A methionine stands at the very start of our target's chain, with two isoleucines behind it and a short strand close by. The target is FlbD, a flagellar protein from Actinomycetes, and the sequence here may be just one domain of it.

Target sequence: MIICTRRNGTSFALNPDLIERIEATPDTVITLVSGTKYVVAEPVDDLVHAVRDFRASVLIATNTPPSPDVPRQARLRSVSNPES

Starting design, a 63-residue minibinder: SFNEEVMDIEEMYKYAKKQAGGSAEDAVKGLEKIFEENPELRKMPPASYKKMKEIFMKLAKKD

The predicted pose of the binder on its target:
């Protein structure tokens, strides 16, 4: 689970395995595989970081899953793509 | 159950209080009890669990 904050200030925990995509338009919108959408206060980079922390915690807590392609080194993605 | 897409933290706070005695100061104790009883929640990163506890403490101050 990762923690997200709605625009009204209320918080919720979300299972990142259910996330289909995350968009910035102009607010951050999380679309779940169910089609449900959440508008959240966190920027996309913070959510990407939180998802990666979630996946790291799953590896520590259970087993090492087959590693598909650890995307480079640690969290290189967090800085390369924000726009403003 | 905790297989839902999301868990609203304010609803978790209310439930946690009820599990531990009903007072605001018992809310974190109730959260610990919920996690002990629901091992699927062990997938939560330590930082996220800490943030949830901090949100509980903020809610308890307002309560």
């Amino acid at each position: 689970m990762i923690i997200c904050t709605r625009r009204n200030g209320t918080s919720f925990a979300l299972n990142p395995d259910l996330i289909e995509r995350i968009e910035a338009t102009p607010d951050t919108v999380i679309t779940l595989v169910s089609g449900t959408k959440y508008v959240v206060a966190e920027p996309v980079d913070d959510l990407v970081h939180a998802v990666r922390d979630f996946r790291a915690s799953v590896l520590i807590a259970t087993n090492t899953p087959p590693s598909p392609d650890v995307p480079r080194q640690a969290r290189l993605r967090s800085v390369s793509n924000p726009e403003s | 159950s905790f297989n839902e897409e999301v868990m609203d933290i304010e609803e978790m706070y209310k439930y946690a209080k009820k599990q531990a005695g009903g007072s605001a100061e018992d809310a974190v104790k109730g959260l610990e009890k919920i996690f002990e009883e629901n091992p699927e929640l062990r997938k939560m990163p330590p930082a996220s669990y800490k943030k949830m506890k901090e949100i509980f403490m903020k809610l308890a101050k307002k309560d």

Every structure here is modelled, and every verdict on binding is a prediction drawn from those models, not a measurement.

At the outset, a short binder strand pairs with the target's backbone at Ser11 and Ala13. Further along the binder, a helix, a loop and another helix meet the target's Met1 and Ile3 and its helical face around Phe54. Each step applies mutations to the binder and compares the result with the incumbent, the best design so far.

We begin with E5A/D8S. The binder's Glu5 rests against the target's Leu18 and Leu32 and hydrogen-bonds to Ser34, while its Asp8 forms a salt bridge with the target's Arg6. Predicted affinity falls, and the starting design stays. The variant has no reliable placement on the target. Both acidic groups are gone, and the shorter replacements probably cannot make up for them.

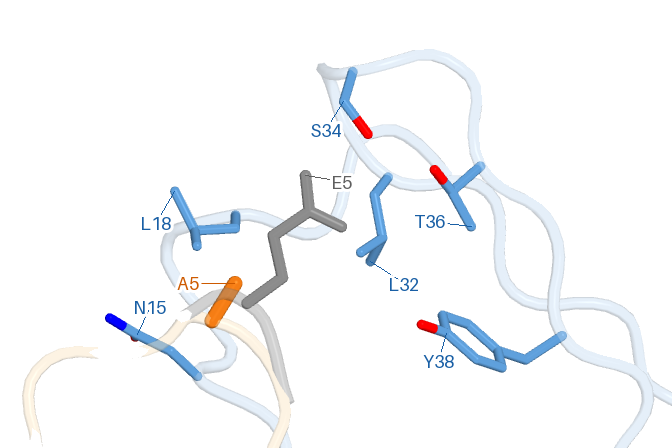
E5A near the target's Leu18, Leu32 and Ser34, with the old side chain gray, the new one orange and target residues blue. Here and below, any dashes link polar atoms that lie close in one sampled model; only those that persist from model to model count as bonds in the text.

Next comes V6W/S48Y. Val6, on the binder's strand, lies against the target's Phe12, Leu14 and Tyr38, and Ser48, on a helix, only grazes the target's first three residues. Predicted affinity falls sharply, with no trustworthy model of the complex. Two small side chains have become large rings, so crowding at either site is a plausible cause.

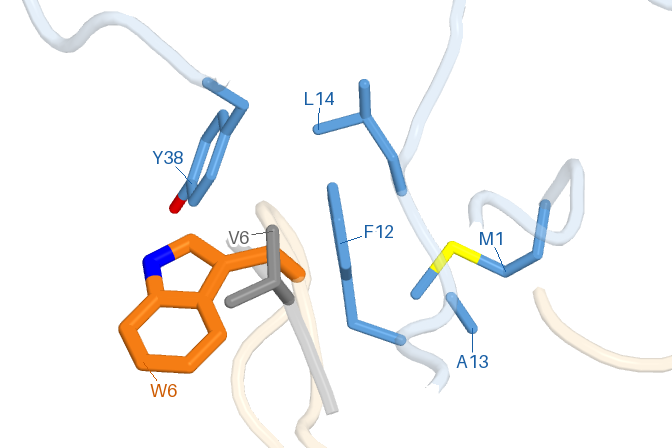
V6W beside the target's Phe12, Leu14 and Tyr38.

Now consider E5N/S48H/K51R. We have met Glu5 and Ser48; the binder's Lys51 leans on the target's Ile3. Here predicted affinity rises, and all three mutations enter the incumbent. Asn5 gives up the target's Leu32 and Ser34 but keeps Leu18 and makes a backbone hydrogen bond with Asn15. His48 covers the target's Ile2 and Ile3 and hydrogen-bonds to the Ile3 backbone. Arg51 stays on Ile3 and adds a salt bridge to the target's Glu42. The new polar links likely outweigh some packing lost along the binder's strand, though we cannot divide the credit.

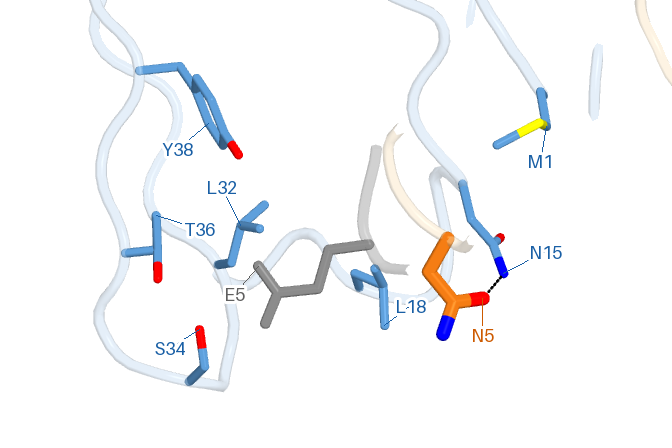
E5N with the target's Asn15, Leu18, Leu32 and Ser34.

M7F/M44V replaces two binder methionines. Met7 pairs its backbone with the target's Ala13 and touches Met1, and Met44 spans the target's Met1 and Ile3. The result is a steep fall in predicted affinity. Phe7 keeps the old contacts, whereas Val44 no longer reaches Ile3. Valine may be too short here, but that small change hardly explains so large a drop.

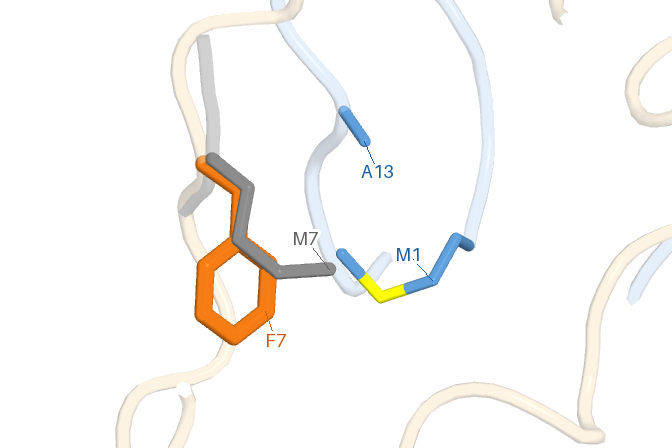
M7F next to the target's Met1 and Ala13.

With D8Q/M44Y/R51I, the residues in play are Asp8, paired with the target's Arg6; Met44, on its Met1 and Ile3; and Arg51, on its Ile3 and Glu42. Predicted affinity falls a long way, and no convincing bound arrangement emerges. Neutral glutamine and isoleucine cannot form salt bridges, which offers one explanation; the rigid tyrosine offers another.

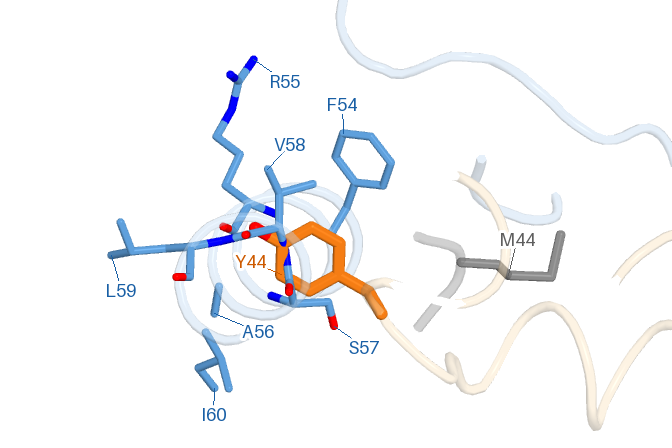
M44Y overlaid on the earlier design's pose, with the target's Phe54 through Ile60.

The next step is V6L/I9V. In the incumbent, Val6 contacts the target's Phe12, while Ile9 makes a backbone hydrogen bond with Ser11 and lies along Ser11, Phe12 and Ala13. Predicted affinity rises, so both mutations are carried forward. Leu6 reaches the target's Tyr38 as well as Phe12. Val9 lets go of Ala13 but retains the rest. Leucine's extra carbon may fill the aromatic patch better, although neither mutation is tested alone.

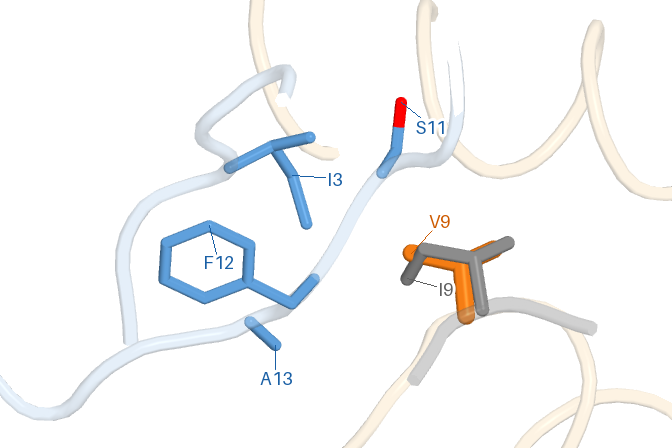
I9V alongside the target's Ser11, Phe12 and Ala13.

L41A/R42N/M52H takes us to the binder's helices. Leu41 sits against the target's Met1, Arg42 just brushes Ser57, and Met52 rests on Ile3. Predicted affinity falls heavily, and the model cannot place the binder with confidence. Shrinking one hydrophobic side chain and making another polar could weaken the cover over the target's first residues, or loosen the binder's own core.

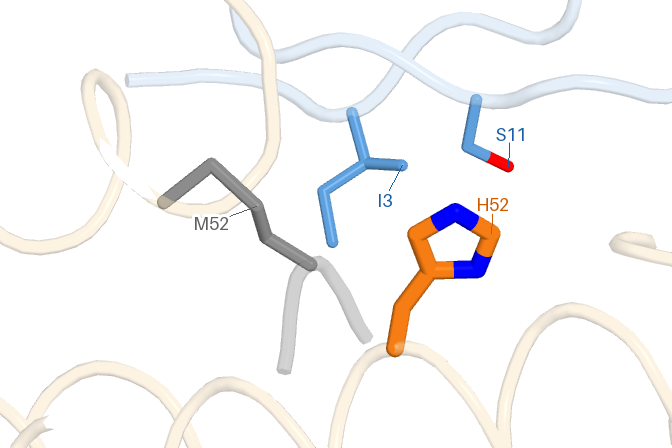
M52H near the target's Ile3 and Ser11.

Then we have M7I/H48Y. Met7 supplies the backbone link to the target's Ala13. His48 contacts the target's Ile2, Ile3 and Ala50 and holds the hydrogen bond to the Ile3 backbone. There is a large fall in predicted affinity, and the docking becomes uncertain. Tyrosine carries its polar group farther out than histidine and may be unable to make that bond, though the branched isoleucine could also contribute.

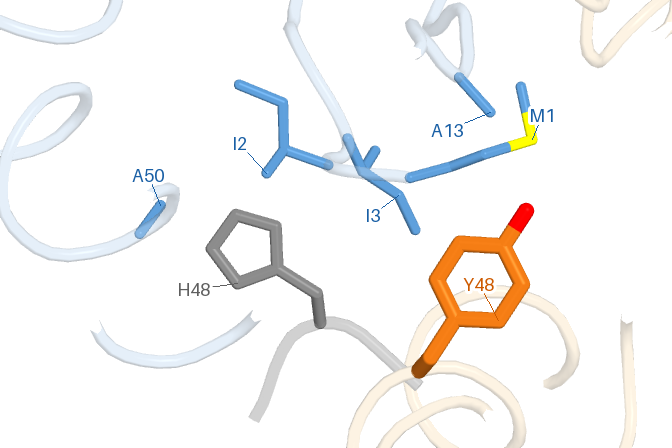
H48Y among the target's Met1, Ile2, Ile3 and Ala50.

In L6D/R51K, Leu6 starts out on the target's Phe12 and Tyr38. Arg51 touches the target's Ile3, bridges to Glu42 and, in the current model, hydrogen-bonds to the Ile3 backbone. Predicted affinity falls far below the incumbent's. Asp6 touches the target's Leu14 and hydrogen-bonds to Tyr38 but leaves Phe12. Lys51 keeps the salt bridge and loses the backbone bond. Placing a charge on a hydrophobic patch is probably costly, even with a hydrogen bond in return.

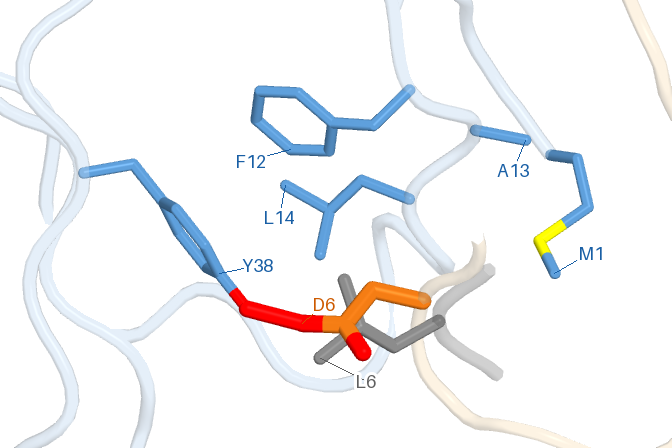
L6D with the target's Phe12, Leu14 and Tyr38.

M7V/H48I returns to Met7, paired with the target's Ala13, and His48, over its Ile2, Ile3 and Ala50. Again predicted affinity falls steeply. Val7 preserves the backbone pairing and touches the target's Met1. Ile48 contacts only Ile3, and its side chain has no way to hydrogen-bond. The binder's Leu41 and Lys43 also lose their contacts with Met1 and the target's helix, suggesting that this whole part of the binder sits less snugly.

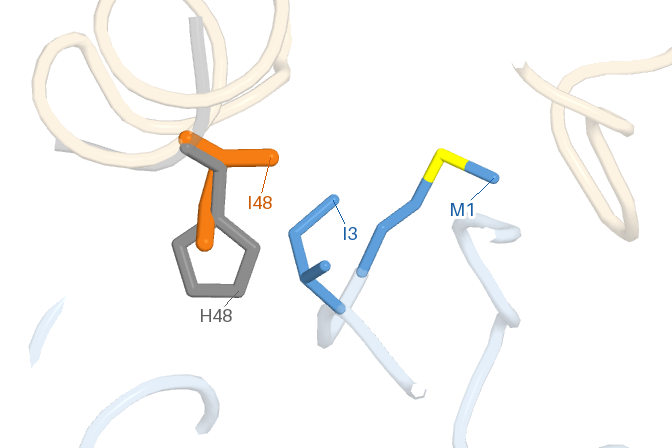
H48I near the target's Met1 and Ile3, with the old binder laid onto the new pose.

D8Y/M44Y puts tyrosine in place of both Asp8, the partner of the target's Arg6, and Met44, which lies on its Met1 and Ile3. Predicted affinity takes a large fall, leaving no dependable pose. The earlier variant that altered these two positions also changed Arg51; this one shows that keeping the arginine is not enough. Lost charge and added bulk both remain suspects.

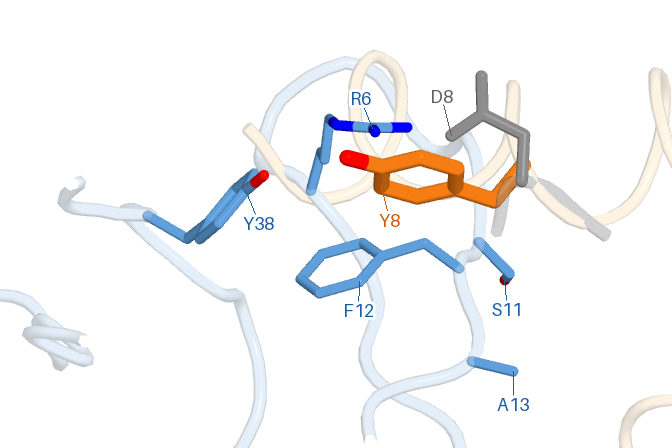
D8Y overlaid on the earlier design's pose, near the target's Arg6, Ser11 and Phe12.

Take M7D/E40N. Met7 meets the target's Ala13 through its backbone, and the binder's Glu40 has no lasting contact with the target. Predicted affinity falls drastically, and the binder finds no settled position. The contacts alone do not explain this. Aspartate is a poor strand former, however, so it may disturb the backbone pairing.

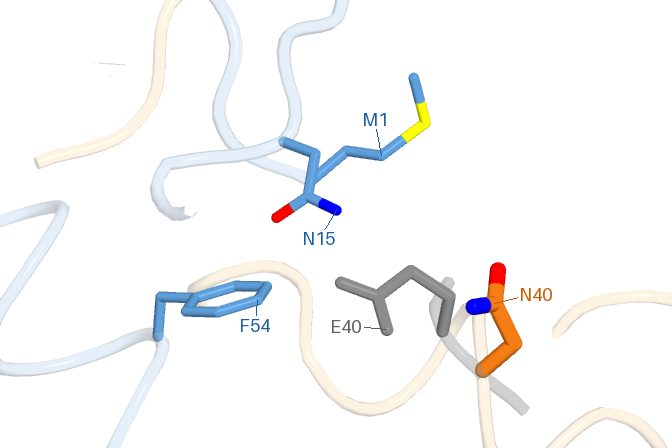
E40N overlaid on the earlier design's pose, with the target's Met1, Asn15 and Phe54.

N5K/E40D/M44W involves Asn5, which hydrogen-bonds to and rests against the target's Asn15; Glu40, which has no steady partner; and Met44, on the target's Met1 and Ile3. Predicted affinity falls by a wide margin. Trp44 actually adds contact with the target's Ala13 and a backbone hydrogen bond to Ser57, and Asp40 remains uninvolved. Lys5, though, loses Asn15 and only skims Ala13. That loss may outweigh the gains, or the tryptophan may fit less well than its contacts suggest.

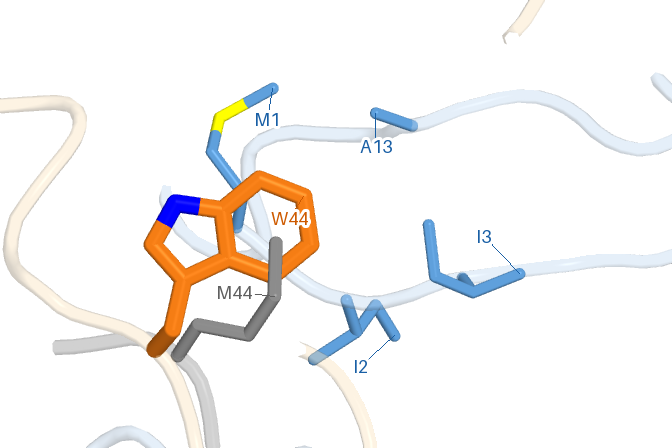
M44W beside the target's Met1, Ile3 and Ala13.

D8L/V9E alters two neighbours: Asp8, bridged to the target's Arg6, and Val9, bonded to the Ser11 backbone and lying against Phe12. We see predicted affinity fall sharply, with no credible complex. The acid has effectively moved one place along, which probably leaves the arginine unpaired and puts a charge beside the phenyl ring.

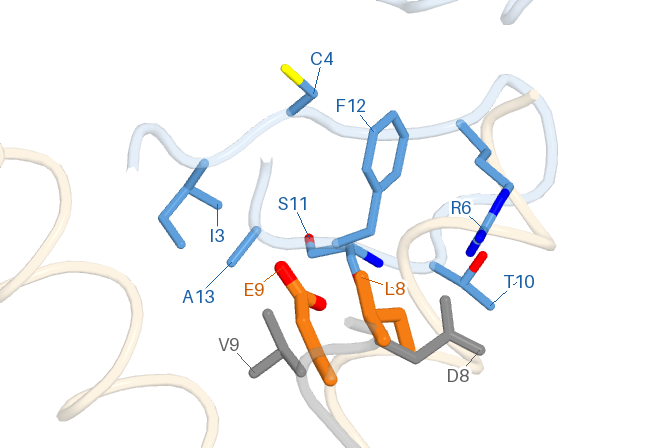
D8L/V9E overlaid on the earlier design's pose, with the target's Arg6, Ser11 and Phe12.

In N3S/P45T, both residues belong to binder loops. Asn3 hardly reaches the target's Met1, whereas Pro45 nestles against its Ile2, Ala50, Asp53 and Phe54. Predicted affinity falls substantially. Ser3 makes no steady contact, Thr45 retains only Asp53, and the binder's Lys43 slips off the target's Val58. Proline's ring likely both fills this spot and holds the loop in shape.

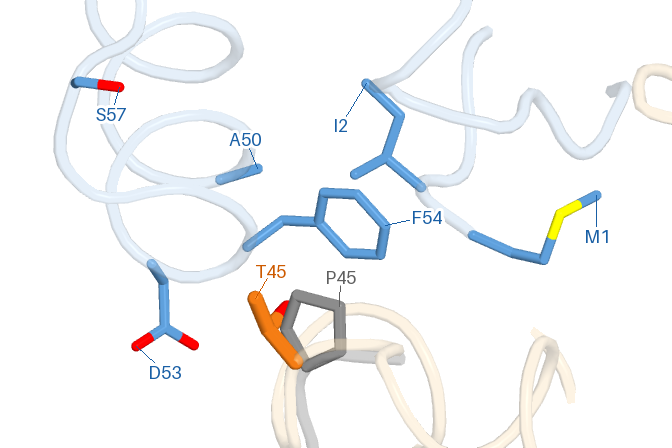
P45T with the target's Ile2, Ala50, Asp53 and Phe54.

Now E4F/E54R. The binder's Glu4 lightly brushes the target's Met1 and Asn15, and its Glu54 makes no consistent contact. Predicted affinity rises, and this variant becomes the incumbent. Phe4 is just as peripheral as before and Arg54 has no steady partner either, although the binder's Asn5 regains the target's Leu18. The contacts say little about the gain; removing two negative charges may help indirectly.

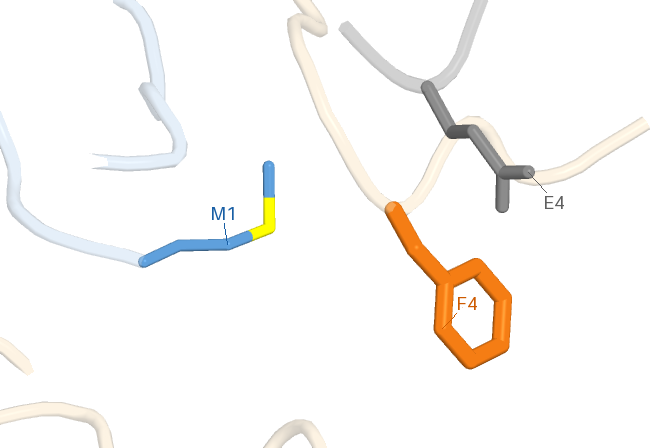
E4F near the target's Met1.

L6K/V9G changes Leu6, on the target's Phe12 and Tyr38, and Val9, on its Ser11 and Phe12. Predicted affinity falls steeply, and the binder's placement is no longer reliable. Lysine brings a charge to the aromatic patch, while glycine removes a side chain and frees the backbone. Together they probably strip Phe12 of its hydrophobic cover.

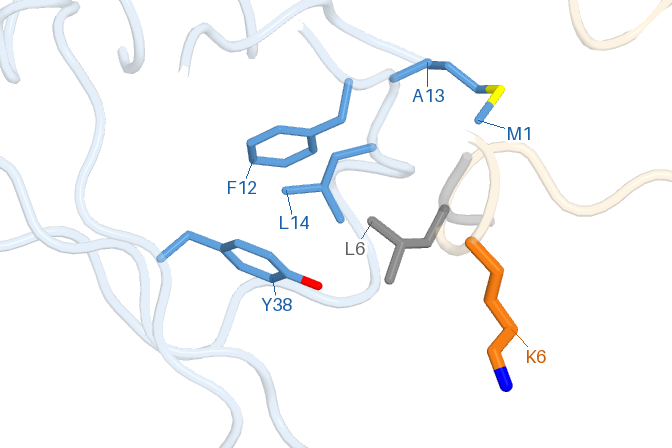
L6K overlaid on the earlier design's pose, by the target's Phe12, Leu14 and Tyr38.

The best design overall therefore carries E4F/E5N/V6L/I9V/S48H/K51R/E54R. Its interface is confidently modelled, and its predicted affinity is far above that of the starting design.

Final design: SFNFNLMDVEEMYKYAKKQAGGSAEDAVKGLEKIFEENPELRKMPPAHYKRMKRIFMKLAKKD

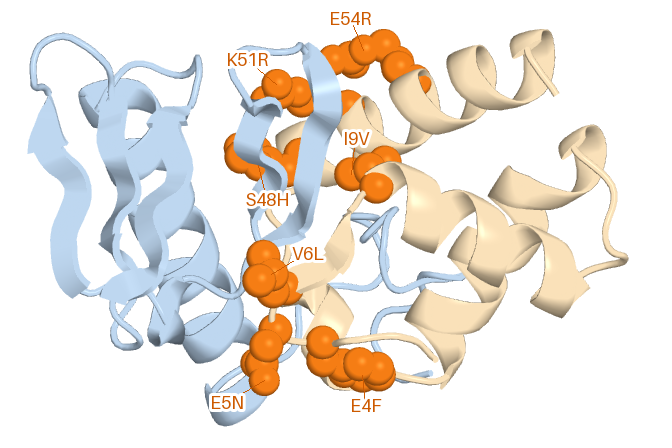
The final complex, with the target pale blue, the binder pale orange and side chains that differ from the start as orange spheres.

So what does this target want? Since mutations always come in groups, the lessons for single positions are inferences. Along the strand, the predictions favor backbone pairing from binder positions 5, 7 and 9 to the target's Asn15, Ala13 and Ser11, with asparagine at 5 and methionine at 7. They favor moderate aliphatic side chains, leucine at 6 and valine at 9, against the target's Phe12, with the leucine also reaching Tyr38. Position 8 is best left as aspartate, facing the target's Arg6: every variant that replaces it loses its reliable pose.

Around the target's Met1, Ile2 and Ile3, the predictions favor hydrophobic cover from the binder's Leu41, Met44 and Met52, with Pro45 and Lys43 against the target's helix. They also favor side chains that combine packing with polar bonds: histidine at 48 for the Ile3 backbone, and arginine at 51, which in the final model reaches the target's Thr5 and Glu42.

The predictions argue against charges at binder positions 6 and 9, glycine at 9, large rings at 6 and 44, tyrosine or isoleucine at 48, and giving up the methionines at 7 and 44 or the proline at 45.